# Mutations in a minibinder against the cyclin-dependent kinases regulatory subunit

The target was the cyclin-dependent kinases regulatory subunit from Dikarya.

Target sequence: MADMYSRRNKKPRLLTEAERERLEEFLEHIHYSARYSDDENEYRHVQLPKQMLKIIPKDYFDPSTGTLKLLWEEEWRGIGITQSLGWEHYEVHEPEPHILLFKRPINYQPPVHDQ

Starting binder sequence: QVTVSKNGNFFEAVGTVGGINVNLTVDLTDEDEPAVYLFLPKGKKLSKKKEKKFAKLSKELADILKDVRNDPEKVKKLMEDLLKELDQ

Predicted structure:
């Protein structure tokens, strides 16, 4: 069974230190939407400043469409998106490719930490 | 019920249209080009009639926003009115 989506990197592609440093100035301008839901999931969109897309490494973009790939959690956290556990990047918003669409099961329970 | 909030240059109205929970987002980052978006849960769609109605209402809202963007209460009221009109 082919488990790999054509829209994701085969493995999470981690940023280099230099790449991360170039993105730092945009982090305060990332917009995190209010949540909305259906009977299966809650949803949120995250909107990147348009200039940030020009700095994000090419490996995060689909060369056939020119839009962002679907990102692994390690990847969207690495570029600076900060949100709680359980969110999955499931779609790039058209027509505005700087908007990432996230979903999480409506009854999601974070892992319990043994202390 | 419609809940409208402001965060920086963004306004959001969360409500229901045709039984679907939606997020209406107004992005005022660009002073000359207010942007209006409607977000629906995965796989949900408005009827064609409501899609055409949203296209008209969102264009009208974007034009008005150029004039009232500095009045948050007017922006919130306009967004609330858009969702209520779209739901009818």
């Amino acid at each position: 069974m082919a488990d790999m989506y054509s829209r994701r990197n085969k493995k999470p592609r981690l940023l280099t230190e230099a790449e991360r440093e170039r993105l730092e100035e945009f982090l305060e301008h990332i917009h995190y939407s209010a949540r909305y839901s259906d009977d299966e999931n809650e949803y949120r969109h995250v909107q990147l400043p348009k200039q940030m897309l020009k700095i994000i490494p090419k490996d995060y973009f689909d060369p056939s469409t020119g839009t962002l790939k679907l990102l692994w959690e390690e990847e969207w956290r690495g570029i600076g998106i900060t949100q709680s556990l359980g969110w999955e990047h499931y779609e790039v918003h058209e027509p505005e490719p700087h908007i990432l669409l996230f979903k999480r099961p409506i009854n999601y329970q974070p892992p319990v930490h043994d202390q | 019920q419609v809940t409208v909030s402001k965060n920086g240059n963004f306004f959001e109205a969360v409500g229901t249209v045709g039984g679907i929970n939606v997020n209406l987002t107004v992005d005022l980052t660009d002073e000359d080009e207010p942007a209006v978006y409607l977000f629906l849960p995965k796989g949900k769609k408005l009827s064609k009639k409501k899609e055409k109605k949203f296209a008209k209402l969102s264009k009208e809202l974007a034009d008005i926003l150029k004039d009232v963007r500095n009045d948050p209460e007017k922006v919130k009221k306009l967004m609330e009115d858009l969702l209520k009109e779209l739901d009818q």

All structures and outcomes described here were computed, and none was confirmed by experiment.

1. Mutation of the starting binder from E to D at position 12, in strand 2, was predicted to be very helpful. Both acids hydrogen-bonded to target H31 and the backbone of A34, and both lay against S33 and A34. The contacts therefore did not explain the gain, although the shorter side chain may have made the same bonds with less loss of freedom. This variant became the template, the basis for further mutations.

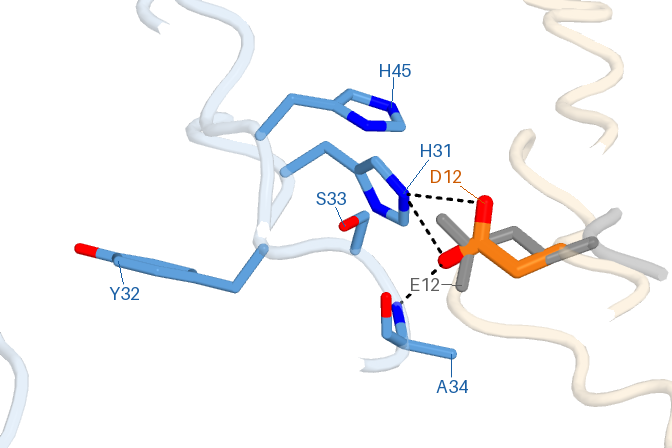
E to D at binder position 12 beside target H31, S33 and A34, with the old side chain gray, the new one orange and target residues blue. Only one of the repeated predictions is pictured each time, with dashes for its possible hydrogen bonds; the text goes by what most predictions agree on, which may be fewer bonds.

2. With F to Y at position 39, in strand 4, the binder was predicted to bind much more weakly than the template. The phenyl ring had sat among target Y36, H45, H93, I99 and L101, and tyrosine kept these neighbors except I99. The added hydroxyl was probably costly to bury in this aromatic and aliphatic patch. F39 was retained.

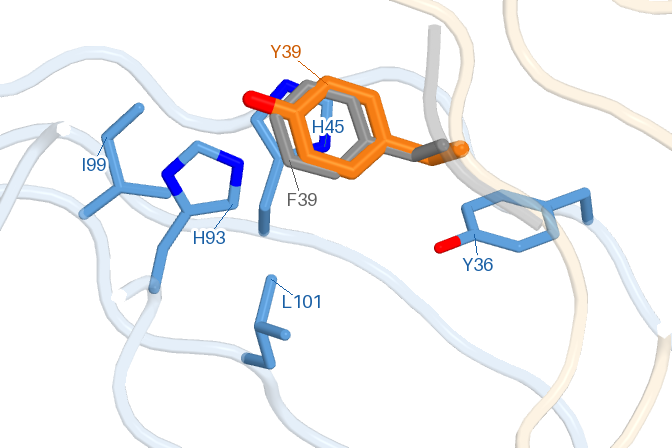
F to Y at binder position 39, with target Y36, H45, H93, I99 and L101.

3. Two mutations, N to P at position 23 in strand 3 and L to P at loop position 40, were together predicted to be very harmful. Binder N23 had hydrogen-bonded to the backbone of target A34 and rested on Y36, which binder L40 only grazed. The variant could not be placed reliably on the target. Proline lacks both the side-chain amide and a backbone NH, so it may have removed the bond and disturbed the sheet.

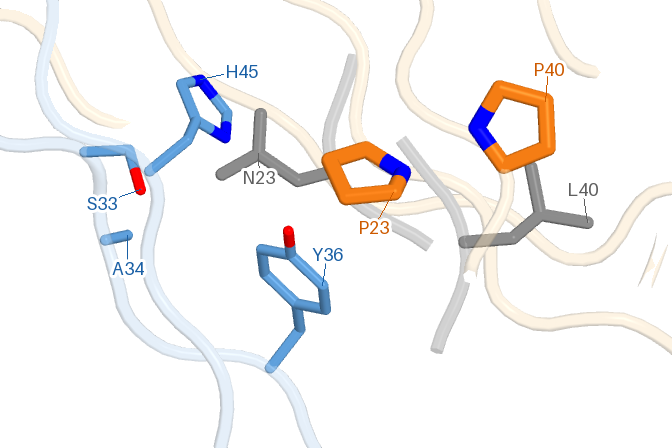
N to P at binder position 23 and L to P at position 40, with target A34 and Y36.

4. Much weaker binding was predicted for D to L at position 12 combined with P to V at loop position 41. In the template, D12 bonded to target H31 and A34, while P41 lay against target Y36, D38 and Y43. No dependable arrangement of the complex emerged. Leucine cannot make the hydrogen bonds of a carboxylate, which was one plausible cause.

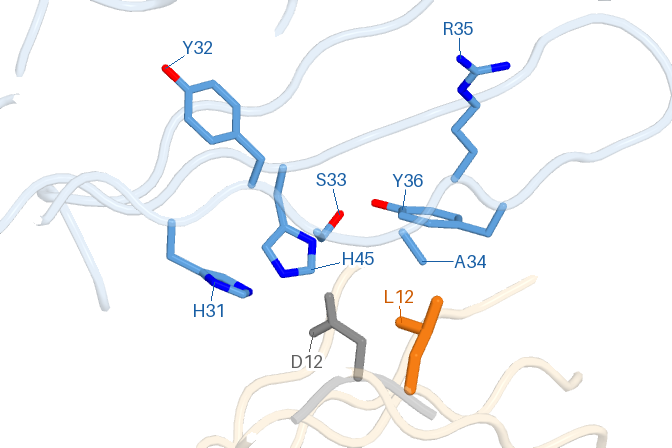
D to L at binder position 12, with target H31, S33, A34 and Y36.

5. Pairing D to S at position 12 with P to V at position 41 was predicted to be harmful. Serine lost the hydrogen bonds and only brushed target S33 and A34, whereas valine kept the neighbors of proline and added S37. Binder N21 also settled against S37, and binder K42 left target Y43 and Y90 for salt bridges with D38 and E40. Since variant 4 shared the valine, serine appeared less damaging than leucine at position 12.

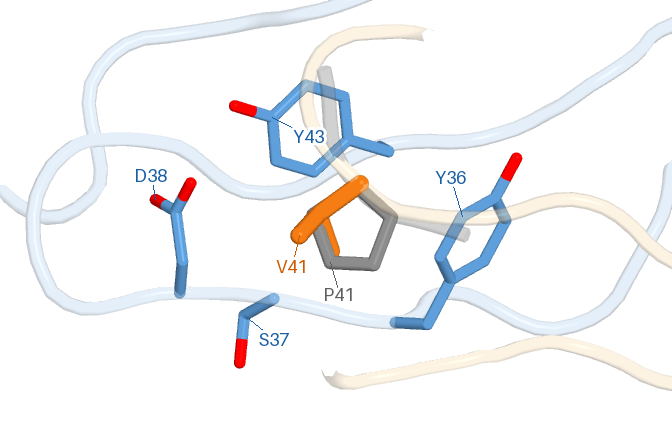
P to V at binder position 41, with target Y36, S37, D38 and Y43.

6. The variant carrying D to T at position 12 and E to I at position 51, in helix 1, was predicted to bind far more weakly. Its placement on the target was uncertain. Binder E51 had made no lasting target contact, so suspicion fell on removal of the carboxylate that bonded to target H31 and A34, but an effect on the helix could not be excluded.

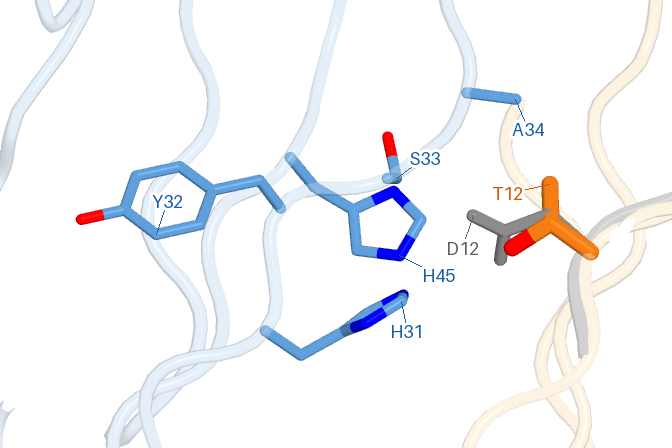
D to T at binder position 12, overlaid on the template's pose, with target H31, S33 and A34.

7. Changing P to K at position 41 and K to R at position 42 was predicted to do great harm. This binder loop had covered target Y36, D38 and Y43 through P41, and Y43, Y90 and K103 through K42. The new contacts could not be assigned with confidence. Losing the rigid proline may have loosened the loop, or the broader head of arginine may have fitted poorly.

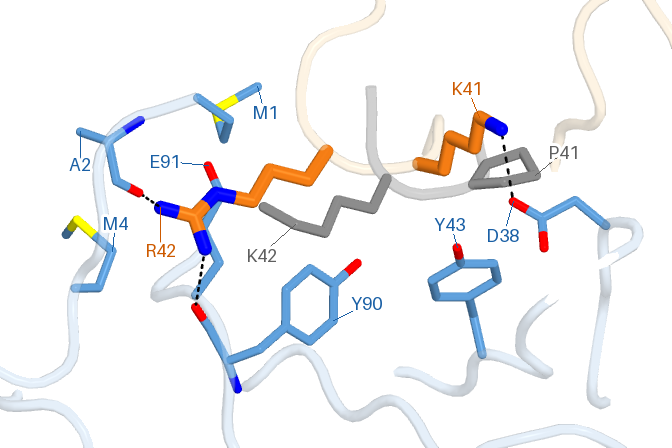
P to K at binder position 41 and K to R at position 42, with target D38, Y43 and Y90.

8. F to H at position 10, in strand 2, together with P to I at position 41, was predicted to be strongly harmful. Binder F10 had leaned on target H31 and Q47; histidine stayed against H31 and hydrogen-bonded to Q47, and isoleucine kept the partners of proline. Binder N23 reached target H45, binder Y37 bonded to H98, and binder K42 exchanged Y90 for a salt bridge with E40. The added polar contacts perhaps could not repay the loss of the phenyl ring or the loop's stiffness.

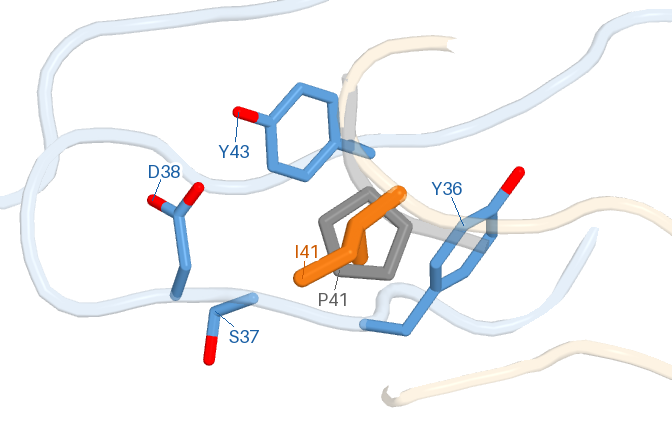
P to I at binder position 41, with target Y36, S37, D38 and Y43.

9. A large loss in predicted binding followed F to T at position 39 with K to G at position 42. No trustworthy binding geometry was found. Threonine was probably too small to replace the ring among target Y36, H45, H93, I99 and L101, and glycine had no side chain to lay on target Y43 and Y90. Either could have contributed.

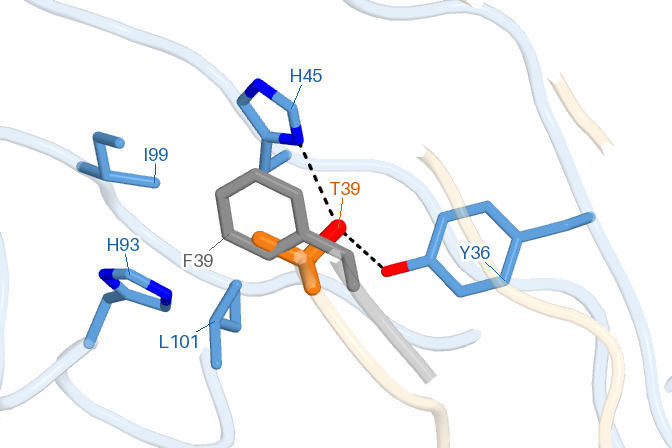
F to T at binder position 39, with target Y36, H45, H93, I99 and L101.

10. The combination of F to S at position 10 and K to Y at position 42 was predicted to bind more weakly. Serine still touched target H31 but not Q47, while tyrosine lay against target Y43 and Y90 and bonded to Y43 through its own backbone. Binder N7 gained contact with H31, but binder D27 lost its hydrogen bond to Q47 and binder F39 parted from Y36. The losses apparently outweighed the gains.

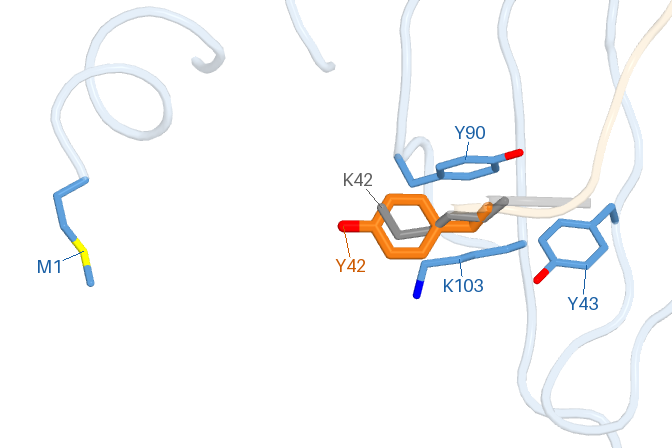
K to Y at binder position 42, with target Y43, Y90 and K103.

11. V to I at position 75, in helix 2, was predicted to be harmless, leaving binding about the same. Neither side chain made persistent contact with the target, and the fold presumably had room for the extra carbon. The template kept V75.

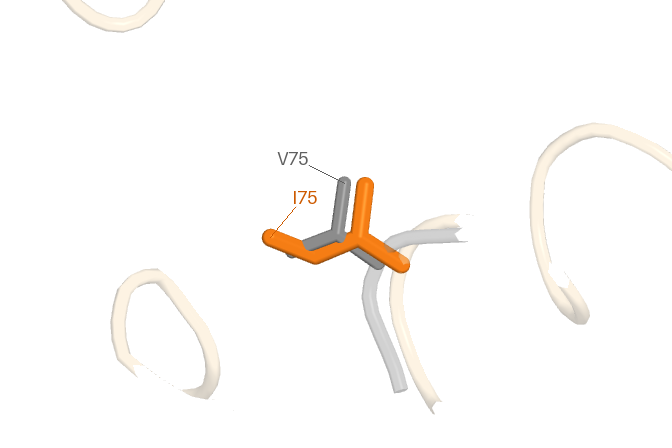
V to I at binder position 75, with no target residue near enough to be drawn.

12. Mutating N to E at position 23 and L to I at position 40 was predicted to weaken binding greatly. The variant had no well-defined position on the target. The amide of binder N23 could donate a hydrogen bond to the backbone of target A34, which a carboxylate could not. That was a plausible cause, since binder L40 had only skimmed target Y36, but the mutations were not separated.

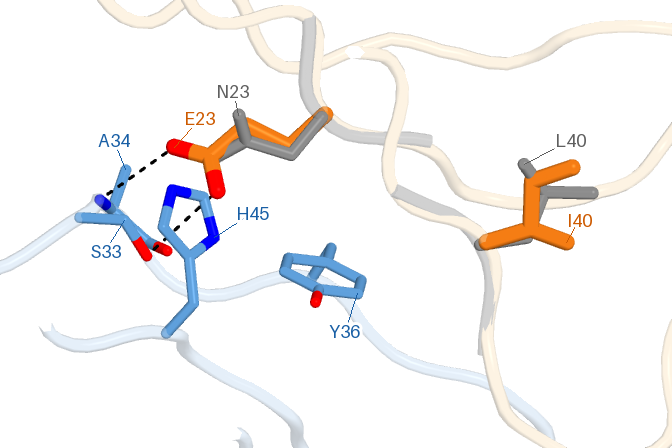
N to E at binder position 23 and L to I at position 40, with target A34 and Y36.

13. N to Y at position 7, in strand 1, accompanied by F to Y at position 39, was predicted to be very harmful. Binder Y7 rested on target H31, which asparagine had hardly reached, and Y39 kept every neighbor of phenylalanine, this time including target I99. The contacts alone did not account for the loss. Taken with variant 2, it suggested that the hydroxyl itself was the difficulty.

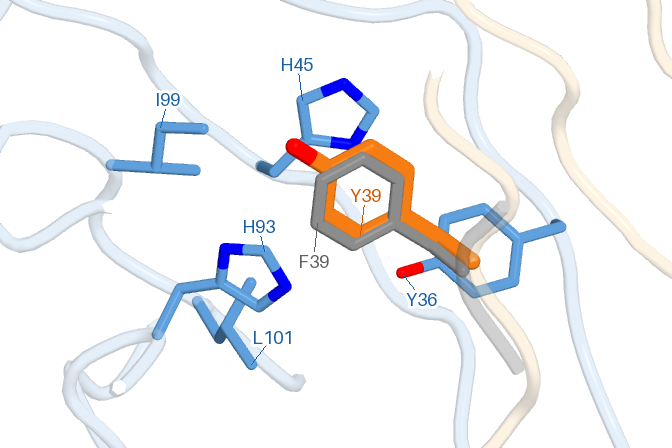
F to Y at binder position 39, with target Y36, H45, H93, I99 and L101.

14. Weaker binding was predicted when D to E at position 12 was joined by L to E at position 40. Binder E12 kept the hydrogen bonds to target H31 and A34 but no longer packed against A34. Binder E40, like leucine, was at the fringe of target Y36, and it also grazed Y90. The direction agreed with the preference for aspartate in variant 1, although the share of position 40 was unknown.

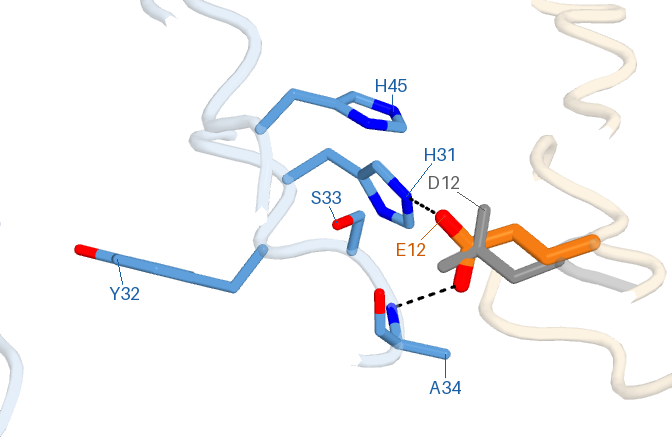
D to E at binder position 12, with target H31, S33 and A34.

15. On its own, F to N at position 39 was predicted to be severely harmful. The complex could no longer be modelled with confidence. A small polar amide was probably a poor substitute for the broad nonpolar ring that had spanned target Y36, H45, H93, I99 and L101.

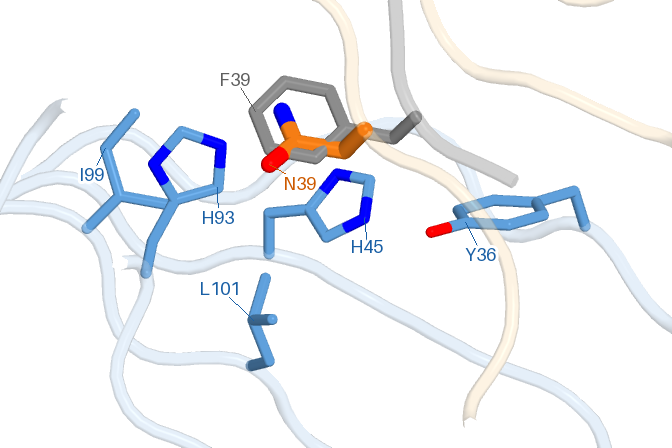
F to N at binder position 39, with target Y36, H45, H93, I99 and L101.

16. The variant with T to I at position 16, in strand 2, and I to A at position 64, in helix 1, was predicted to bind more tightly. Neither position held a steady target contact before or after, though binder N21 newly lay against target Y36. The benefit may have come indirectly, through an adjustment of the binder's own packing. Both mutations joined D12 in the template.

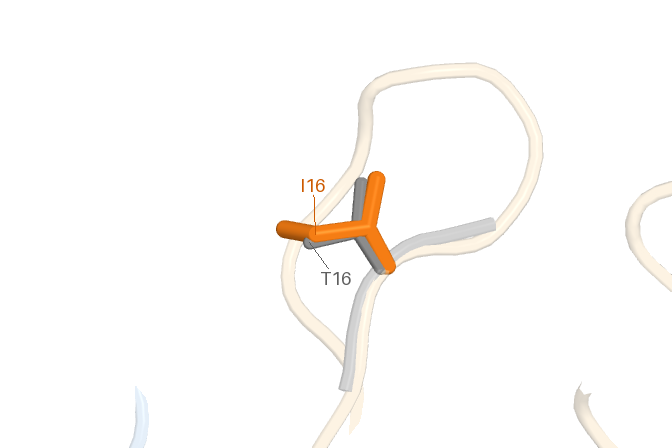
T to I at binder position 16, with no target residue near enough to be drawn.

17. Against the new template, F to S at position 39 with K to Y at position 42 was predicted to be very harmful. The binding geometry was unreliable. Binder Y42 had been compatible with a defined complex in variant 10, so the likelier cause was the gap that serine would leave beside target H45, H93, I99 and L101.

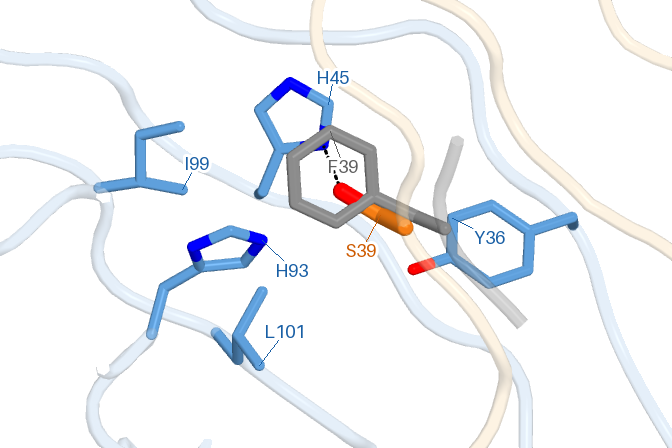
F to S at binder position 39, with target Y36, H45, H93, I99 and L101.

18. L to A at position 40 together with A to R at position 62, in helix 1, was predicted to be helpful. Alanine, like leucine, only grazed target Y36, and position 62 made no lasting target contact in either form. The contacts thus offered no explanation, and neither mutation could be credited alone. Both were carried into the template.

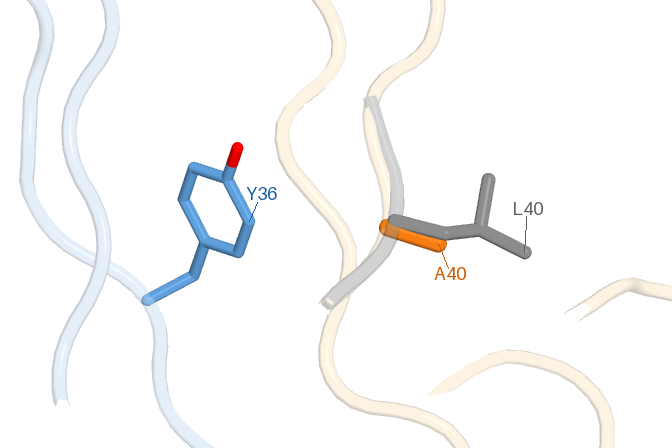
L to A at binder position 40, with target Y36.

19. With V to D at position 14, in strand 2, and P to I at position 41, the binder was predicted to bind much more weakly. Binder V14 had lain at the edge of target A34, R35 and Y36, and the variant found no convincing placement. Aspartate suits strands poorly and may have been partly buried, while isoleucine may have reshaped the loop facing target D38 and Y43. The template was kept.

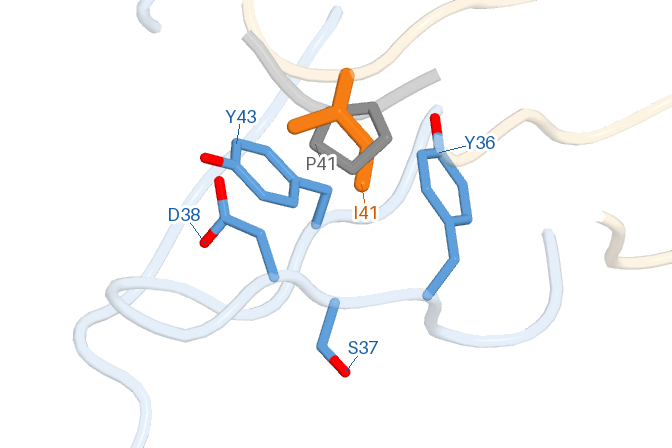
P to I at binder position 41, with target Y36, S37, D38 and Y43.

The best design was variant 18, which was predicted to bind much more tightly than the starting binder and gave a confidently modelled interface. It carried E to D at position 12, T to I at position 16, L to A at position 40, A to R at position 62 and I to A at position 64.

Final binder sequence: QVTVSKNGNFFDAVGIVGGINVNLTVDLTDEDEPAVYLFAPKGKKLSKKKEKKFAKLSKELRDALKDVRNDPEKVKKLMEDLLKELDQ

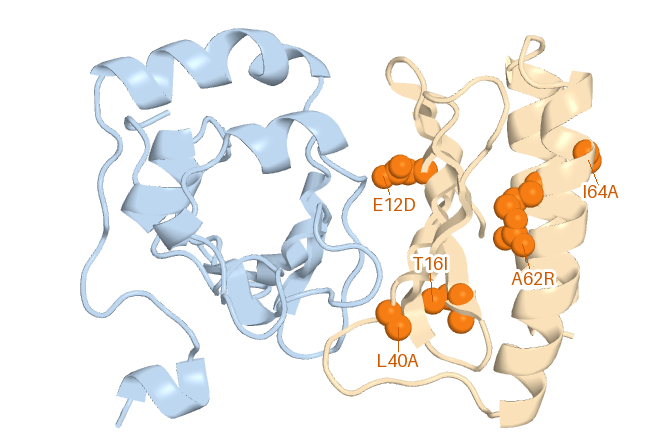
The final complex, with the target pale blue, the binder pale orange and side chains that differ from the start as orange spheres.

The predictions favored a binder sheet that combined a nonpolar ring with closely fitted hydrogen bonds. The clearest preferences, each supported by a single mutation, were for phenylalanine at binder position 39, among target Y36, H45, H93, I99 and L101, and for the short acid aspartate at position 12, against target H31 and A34.

Paired mutations pointed less firmly to an amide at binder position 23 for the backbone of target A34, a phenyl ring at position 10 for target H31 and Q47, and proline and lysine at positions 41 and 42 for the surface around target Y43. Binder N21, T25 and D27 hydrogen-bonded to target S37, H45 and Q47, respectively, and binder Y37 lay on target E96 and I99, but these positions were never varied.

The predictions disfavored a hydroxyl-bearing ring or a small polar residue at position 39 and a longer or uncharged side chain at position 12. Every variant that replaced F10, N23, P41 or K42 also fared worse, even when new salt bridges or hydrogen bonds appeared. Beyond shortening the acid at position 12, the favored course was to preserve the contacting side chains and vary positions at the rim of the interface or away from it.